# A minibinder on the acidic face of a DUF4240 protein

The binder covered a surface of helices and loops on a DUF4240 domain-containing protein from Sphingobacterium. Aspartates and glutamates dominated this surface, interrupted by a few nonpolar and aromatic side chains, and the target's C-terminal loop formed part of it.

Target sequence: MKDIEISEWFWSVINNANLNRDTLRELLDNFSKDELIRFQEEFVDASVELQEAPFTDYMEESEDGIEDIANWIVSNGKAFYFHILNNPGEIPNSVNDFTDQILYGIADEVCVEKYGESTGVY

Starting binder, a 90-residue minibinder: HITIVEALRSEEFRRKFRELAEREMPDVKDKVLEKYEESVDKLAGIPGPSLTDIKIIFARALKKYLSQAQLKLVMDLLAAAYLEVKRANQ

Predicted complex (target, then binder):
């Protein structure tokens, strides 16, 4: 198992969003610019771990589809994320039916709307 | 009433994007301009696209060619266009 430095603060916010983009947007609306950047950094760090072998071996998708699956797994929360890290055979083939649940870009949206610039983290 | 896709296809914005690419990423400008047009076409397939849709589509198309700093410049330009359209439609 890889050693992943994702904070309990990050996972608490993700879990409270309950796979809902509007809920996450509301939770992030009180964040400073630095907190929005940190949230996006932790999201991307967690997602990138799933975008490499062996996890990609279970994903029968394009590079775009791989990113969507990884981002969806992160969006499901800490328990599911670590379950998948330990059980990659449970990775879904596609998340096309769940794209509305993907929370990846919401911190950047809030950052642009509140502070006029992107987080710079992709 | 203008859509974000119409704004991104306008001559004014295309000129701004081309100037950014020529100034900040000349080594890869032709590829970046090619990926820009492909990304706008992909975005056009989404009804009422959000800033998240823009970020996903354009960052995915460009991140392997650009440094993080260069990518931020692109994304800030796109975000400015998005905000301008949002305000104009209020």
């Amino acid at each position: 198992m890889k050693d992943i430095e994702i904070s309990e603060w990050f996972w608490s916010v993700i879990n409270n969003a309950n796979l809902n983009r509007d809920t996450l947007r509301e939770l992030l609306d009180n964040f400073s610019k630095d907190e929005l950047i940190r949230f996006q950094e932790e999201f991307v760090d967690a997602s990138v771990e799933l975008q490499e072998a062996p996890f990609t071996d279970y994903m029968e998708e394009s590079e775009d589809g791989i990113e969507d699956i990884a981002n969806w797994i992160v969006s499901n929360g800490k328990a599911f994320y670590f379950h998948i890290l330990n059980n990659p055979g449970e990775i879904p083939n596609s998340v096309n039916d769940f794209t509305d649940q993907i929370l990846y870009g919401i911190a950047d949206e809030v950052c642009v709307e509140k502070y006029g610039e992107s987080t710079g983290v992709y | 009433h203008i859509t974000i896709v119409e704004a991104l296809r306008s001559e004014e914005f295309r000129r701004k994007f081309r100037e950014l690419a020529e100034r900040e990423m000349p080594d890869v400008k032709d590829k970046v301009l090619e990926k820009y047009e492909e990304s706008v076409d992909k975005l056009a397939g989404i009804p009422g696209p959000s800033l998240t849709d823009i970020k996903i589509i354009f960052a995915r198309a460009l991140k392997k060619y650009l440094s993080q700093a260069q990518l931020k410049l692109v994304m800030d330009l796109l975000a400015a266009a998005y905000l301008e359209v949002k305000r104009a439609n209020q």

Every structure and every effect on binding described here came from computer prediction, not from measurement.

The binder met the target through its fourth and fifth helices. Helix 4 ran from the target's Tyr104–Val112 stretch to the acidic residues between Glu63 and Asp68, while helix 5 lay along Val112, Glu113 and the loop ending in Tyr122. Each design was made from the running best and compared with it, beginning with the starting binder.

## The nonpolar contacts at Val112 and the acidic patch

The first design, A79R, was predicted to weaken binding greatly. The binder's Ala79, on helix 5, had rested against the target's Val112. With arginine there, the binder could not be placed reliably on the target. A positive charge might seem a natural match for an acidic protein, but this spot was nonpolar and probably too cramped for so long a side chain.

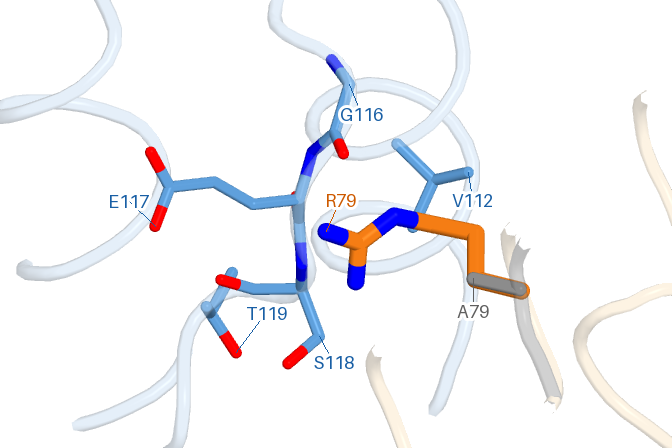
A79R, laid onto the earlier design's pose near the target's Val112 and Gly116–Thr119, with the old side chain in gray, the new one in orange and target residues in blue. In every panel, a dashed line is a polar contact in that particular model; only those that persist from model to model count as bonds in the text.

With R60S, predicted affinity decreased sharply. Arg60 on the binder's helix 4 had lain against the target's Asp64 and Glu67 and formed salt bridges with Glu67 and Asp68. The serine design had no dependable binding mode. Arginine can engage neighboring carboxylates with its broad, charged tip, and serine presumably lacked both the reach and the charge to stand in.

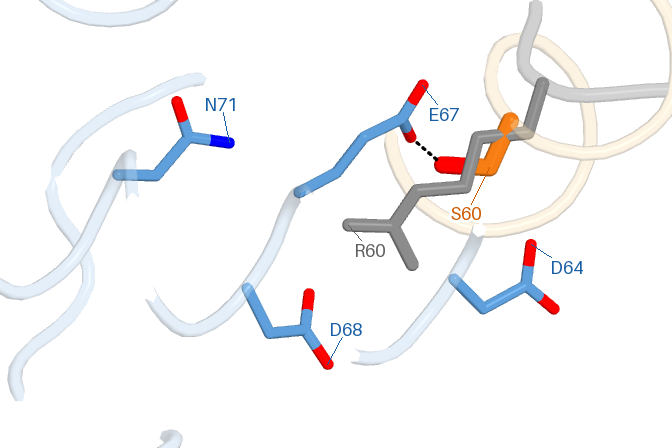
R60S beside the target's Asp64, Glu67, Asp68 and Asn71.

The L51Q/D76W design scored far below the running best. The binder's Leu51, on helix 4, had touched the target's Glu109 and Val112. Its Asp76, on helix 5, had hydrogen-bonded to Ser118, although it sat close to the like charge of Glu117. No clear arrangement of the complex emerged. Glutamine may have spoiled a nonpolar contact, or tryptophan may have crowded the loop and cost the hydrogen bonds, but the two effects could not be separated.

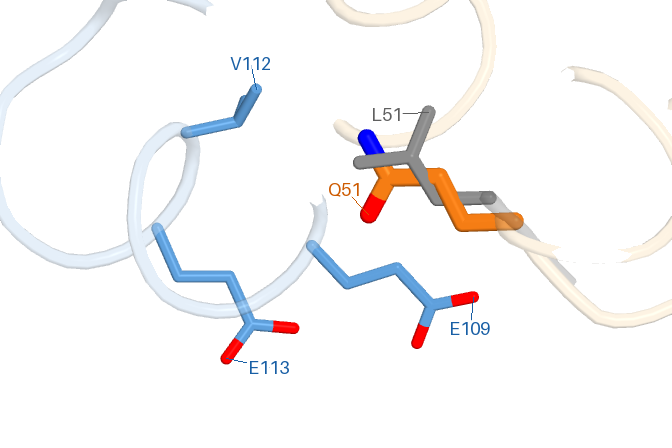
The L51Q mutation with the target's Glu109, Val112 and Glu113.

## The C-terminal loop and the helix before it

K72R underperformed by a wide margin in silico. The binder's Lys72, on helix 5, had made a salt bridge with the target's Glu117 and lain against Gly120. Arginine kept the charge, yet the model did not settle on a trustworthy complex. Its bulkier tip may have fitted poorly in this version of the interface, though the contacts offered no clear explanation.

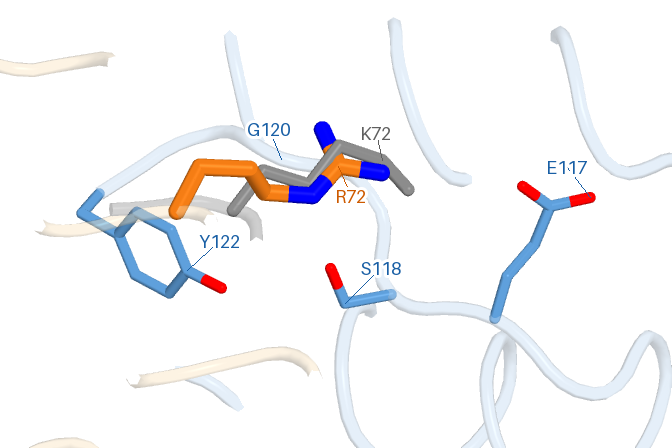
K72R next to the target's Glu117, Ser118, Gly120 and Tyr122.

Predicted binding was much reduced by A79E. Glutamate replaced the small methyl group that had met the target's Val112, and the binder's position became uncertain. Since both charges had now fared badly at binder position 79, the likelier problem was putting a long, charged side chain into a snug nonpolar contact.

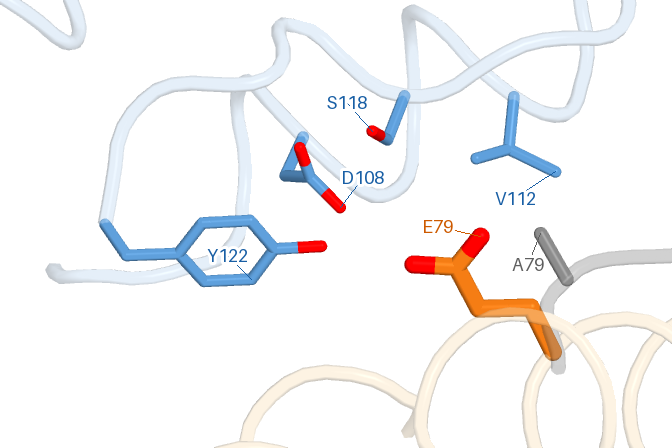
A79E among the target's Asp108, Val112, Ser118 and Tyr122.

T52S left predicted binding essentially unchanged. Thr52, on the binder's helix 4, had contacted the target's Gly105 and Glu109 and hydrogen-bonded to Glu109. Serine gave up Glu109 but stayed against Gly105 and hydrogen-bonded to its backbone. The even trade suggested that the bonds to Glu109 were replaceable. Thr52 stayed in the running best.

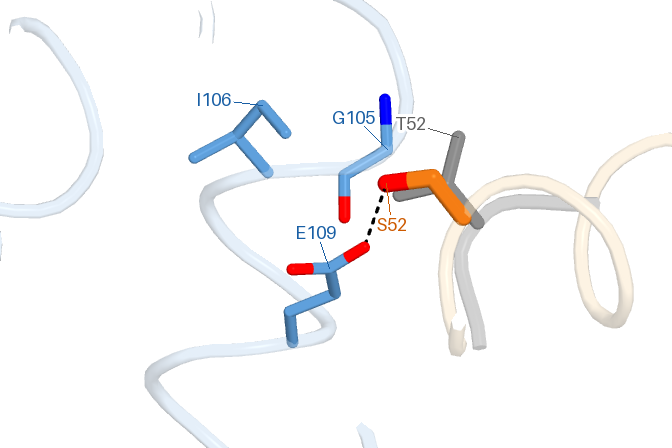
T52S with the target's Gly105, Ile106 and Glu109.

K72E was predicted to weaken binding severely. It put a negative charge where the binder's lysine had paired with the target's Glu117, and no convincing complex was found. Repulsion was a plausible contributor, especially with the binder's Asp76 already near the same glutamate.

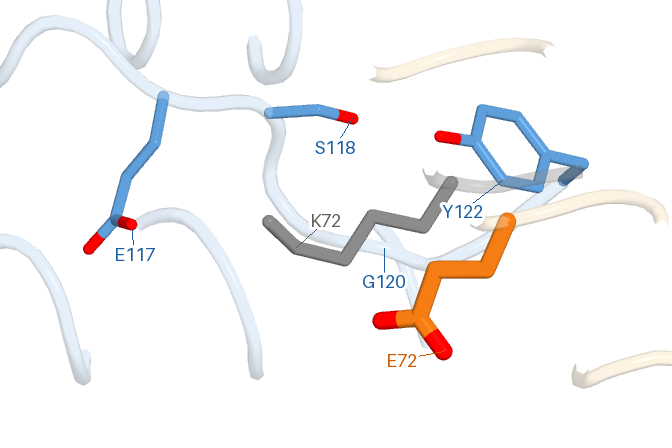
K72E facing the target's Glu117, Ser118, Gly120 and Tyr122.

Q68N/K72L also scored far below the running best. Gln68, on the binder's helix 5, had only grazed the target's Gly120, Val121 and Tyr122, whereas Lys72 had supplied the salt bridge to Glu117. The model could not position this binder with any certainty. Leucine's inability to form that bridge was the more obvious suspect, but the shorter asparagine could have contributed.

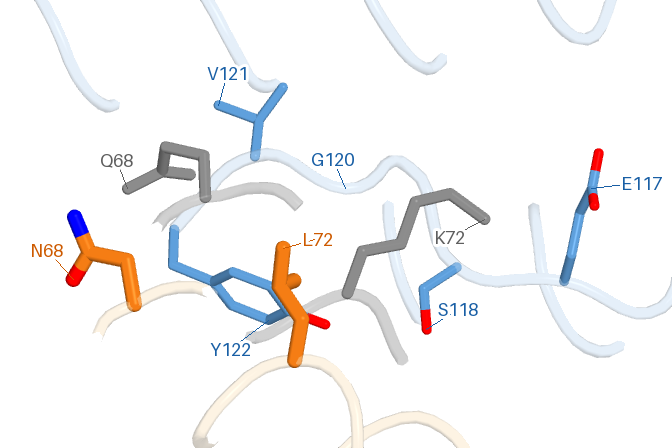
Q68N/K72L along the target's Glu117, Ser118 and Gly120–Tyr122.

For Q68E, predicted affinity stayed about level. The binder's glutamine had been marginal to the interface, and the glutamate made no consistent contact with the target. Elsewhere, the binder's Lys55 lost its contact with Tyr104 and its hydrogen bond to the Val121 backbone, at no evident overall cost. Position 68 seemed peripheral enough to tolerate a negative charge, but the mutation was not kept.

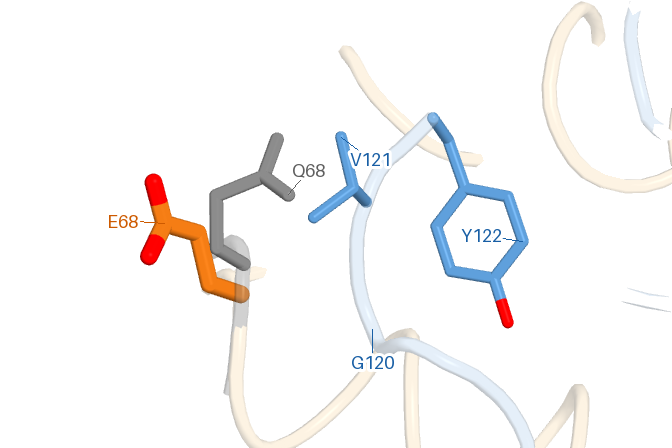
Q68E near the target's Gly120, Val121 and Tyr122.

K72A brought a large decrease in predicted affinity. Alanine was too short to reach the target's Glu117, and the binding mode was again unresolved. Because alanine added neither bulk nor a repelling charge, this design suggested that the binder's lysine made a useful contribution of its own.

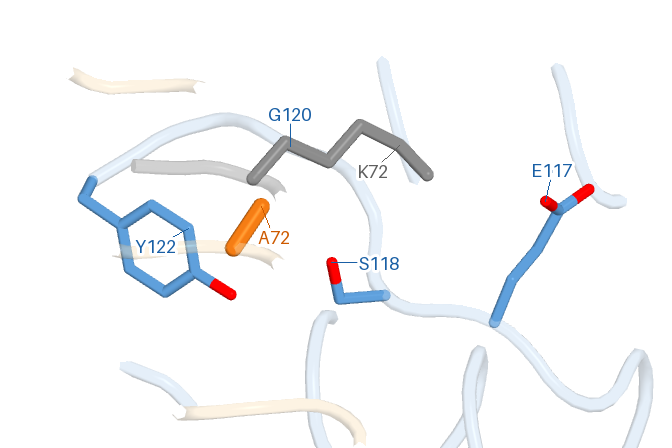
K72A with the target's Glu117, Ser118, Gly120 and Tyr122.

## The surface from Tyr104 to Tyr122

L51W was predicted to strengthen binding greatly. Like the leucine before it, the binder's Trp51 lay on the target's Glu109 and Val112, but it also covered Asp108 and hydrogen-bonded to it. Tryptophan offers a broad nonpolar face together with a ring NH, which probably suited a spot where a valine sat among carboxylates.

New contacts appeared elsewhere too: the binder's Thr52 hydrogen-bonded to the Gly105 backbone, its Tyr82 hydrogen-bonded to Glu113, and its Leu83 reached Gly116. Both helices seemed to sit more snugly. This design became the running best.

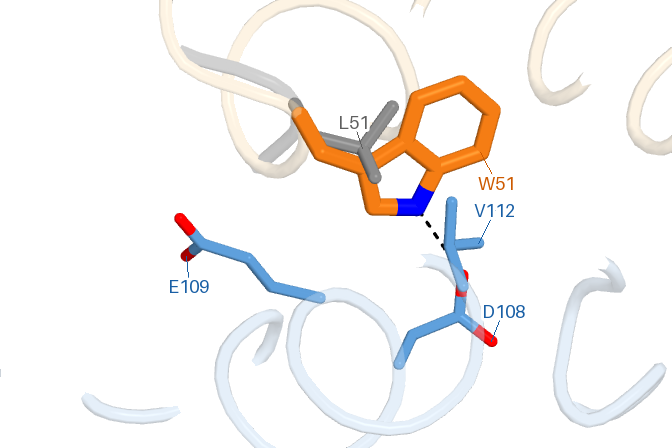
L51W against the target's Asp108, Glu109 and Val112.

On that background, D76H/A79I greatly reduced predicted binding. The binder's Asp76 had hydrogen-bonded to the target's Ser118, and Ala79 had sat against Val112. The new design yielded no reliable complex, even though histidine removed the negative charge beside Glu117. Lost hydrogen bonds or crowding by the branched isoleucine could each have been responsible.

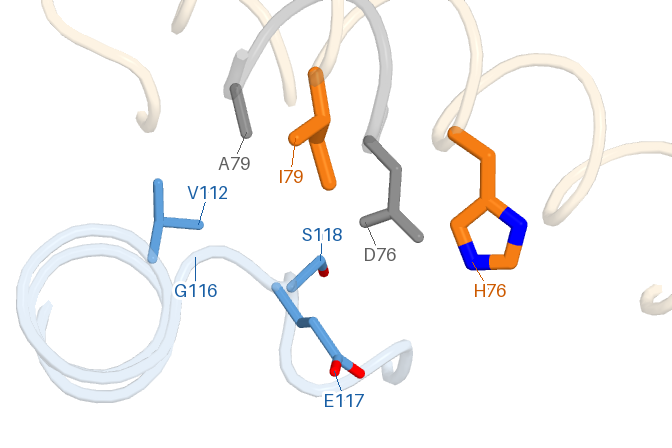
D76H/A79I near the target's Val112, Gly116, Glu117 and Ser118.

A59Y/M75F outperformed the running best in silico. The binder's Ala59, on helix 4, had by this stage scarcely reached the target's Tyr122, while Met75 on helix 5 already leaned on it. Afterward both new rings packed against Tyr122, plausibly enclosing it more fully, although neither mutation could be credited alone.

The binder also gained salt bridges from Arg60 to Asp64 and from Lys63 to Glu63, and its Gln68 settled against Tyr122. Its Lys55 lost contact with Tyr104, and Asp76 lost a hydrogen bond to Ser118. Both mutations were carried into the new running best.

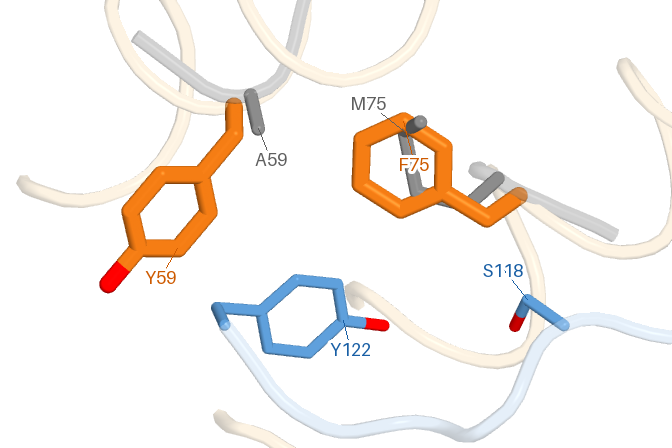
A59Y/M75F with the target's Ser118 and Tyr122.

With T52V, predicted affinity increased. The binder's threonine had been hydrogen-bonding to the target's Glu109 and the Gly105 backbone. Valine, similar in shape but with a methyl in place of the hydroxyl, packed against Gly105 and Ile106 instead. A compact nonpolar contact apparently served better here than those hydrogen bonds.

The binder's Lys55 returned to Tyr104 while leaving Tyr122, Asp76 recovered its bond to Ser118, and Tyr82 gained contact with Val112. Val52 joined the running best.

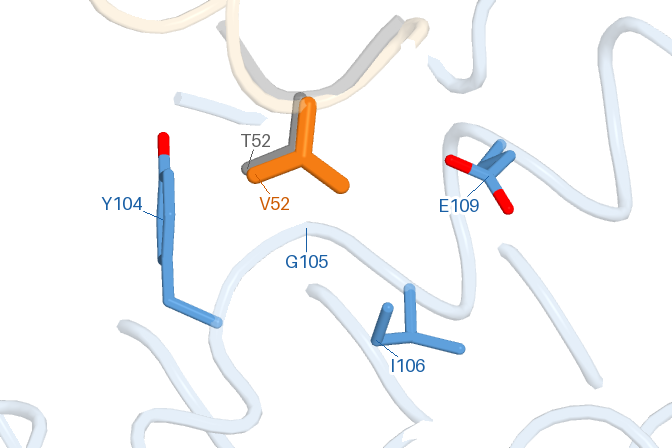
T52V beside the target's Tyr104, Gly105, Ile106 and Glu109.

## The loop around Glu117 and Tyr122

K72R, made this time in the updated binder, left predicted binding about the same. The binder's Lys72 had bridged to the target's Glu117, touched Gly120 and made a backbone hydrogen bond to Tyr122. Arginine instead hydrogen-bonded to the Ser118 backbone, and the binder's Asp76 lost its contacts with Glu117 and Ser118. Meanwhile Val52 gained contact with Glu109, and Lys55 with Tyr122.

The same mutation had been very costly in the starting binder, so the mutations accumulated since then may have let the interface absorb a local rearrangement. The running best kept its lysine.

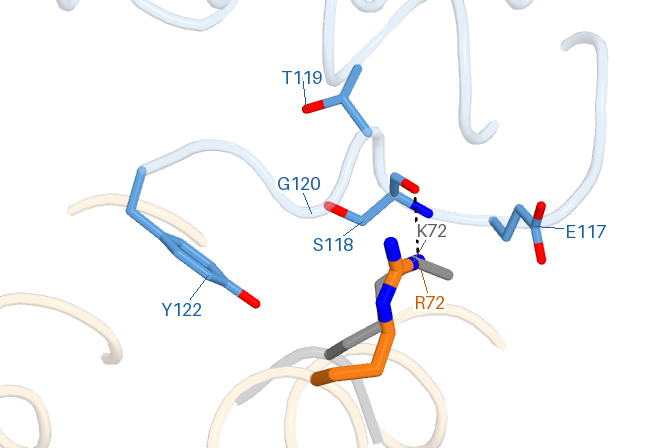
K72R alongside the target's Glu117–Gly120 and Tyr122.

Y59Q/F75K underperformed heavily in silico. Both binder rings had packed on the target's Tyr122, and with flexible polar side chains in their places the model found no credible complex. The result was consistent with Tyr122 needing nonpolar neighbors, even on an acidic target, but did not show which replacement mattered more.

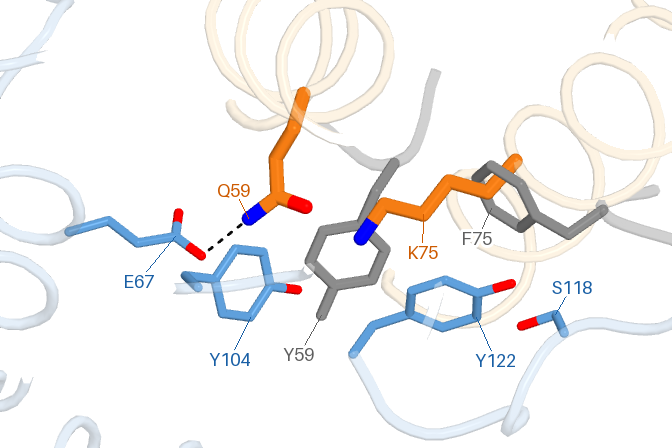
Y59Q/F75K with the target's Glu67, Tyr104, Ser118 and Tyr122.

## The site at Gly105 and Ile106

V52M scored far below the running best. The binder's methionine kept valine's contacts with the target's Gly105 and Ile106 and extended to Arg21 and Tyr104. Touching more of the target therefore did not help, and the contacts alone did not explain the drop. Since serine, threonine and valine had all been accommodated, methionine was perhaps too long or too flexible for the site.

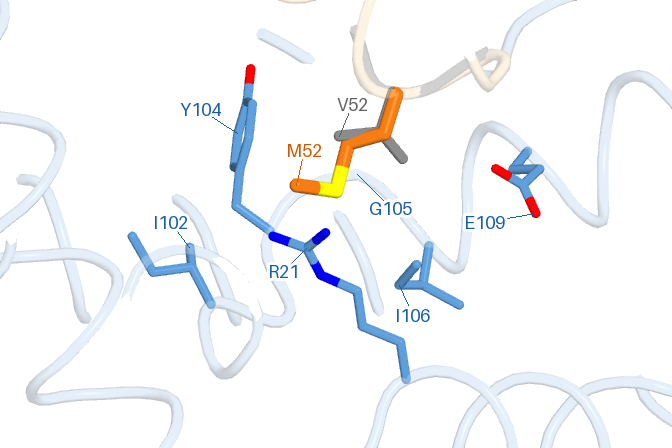
V52M among the target's Arg21, Ile102, Tyr104–Ile106 and Glu109.

V52P/L71A was predicted to weaken binding. The binder's Pro52 retained contact with the target's Gly105 and Ile106 and added Glu109. Ala71, on helix 5, still touched Tyr122 as leucine had, while the binder's Lys55 gained contact with that tyrosine and Gln68 lost it. Proline may have strained the backbone of helix 4, or alanine may have covered Tyr122 less well. Neither mutation was kept.

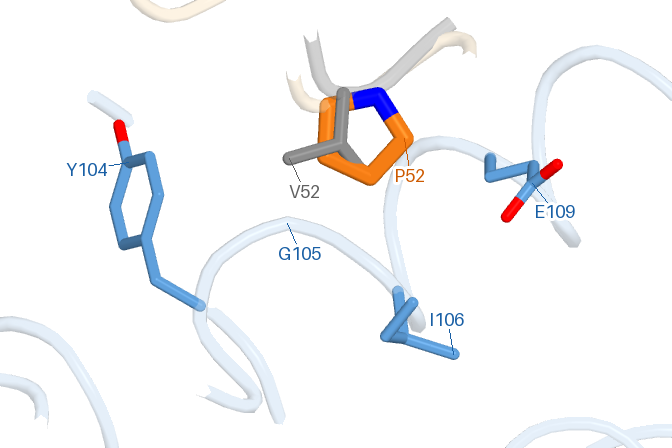
The V52P mutation with the target's Tyr104, Gly105, Ile106 and Glu109.

## The whole interface

The best design overall carried L51W/T52V/A59Y/M75F. It scored far above the starting binder in silico, and its interface was modelled with confidence.

Final binder: HITIVEALRSEEFRRKFRELAEREMPDVKDKVLEKYEESVDKLAGIPGPSWVDIKIIFYRALKKYLSQAQLKLVFDLLAAAYLEVKRANQ

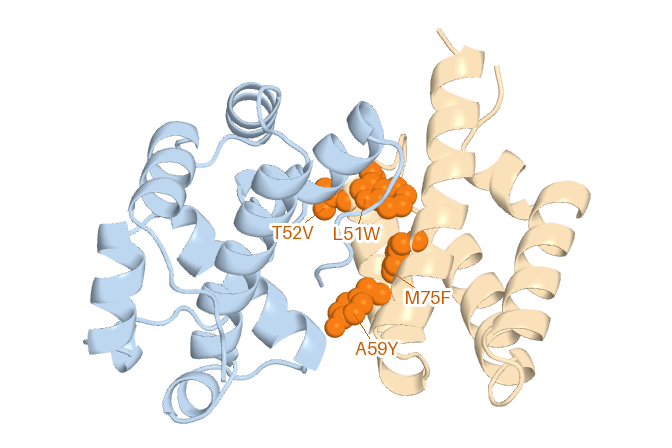
The whole final complex, with the target in pale blue, the binder in pale orange and the side chains that differ from the start as orange spheres.

The predictions favored nonpolar side chains sized to their sites. Binder position 51 did best with tryptophan, which covered the target's Val112 and hydrogen-bonded to Asp108, and position 52 with a compact valine against Gly105 and Ile106. Aromatic rings at binder positions 59 and 75, tested only as a pair, were favored around the target's Tyr122, with Leu71 alongside. Position 79, facing Val112, was best left as alanine.

The predictions also favored keeping well-placed positive charges on the binder: Arg60 against the target's Asp64, Glu67 and Asp68, and Lys72 against Glu117, where arginine was tolerated only in the later background. The binder's Lys55, Lys63 and Lys86 made further salt bridges but were never mutated. Its Asp76 hydrogen-bonded to Ser118 and seemed worth retaining, although it was never changed alone.

The changes to avoid, according to the predictions, were long charged side chains at binder position 79, methionine at 52, loss of the positive charge at 60 or 72, and polar replacements for both rings around the target's Tyr122. Even on this acidic surface, the predicted gains came from better-fitting nonpolar and aromatic side chains, with the main salt bridges left in place.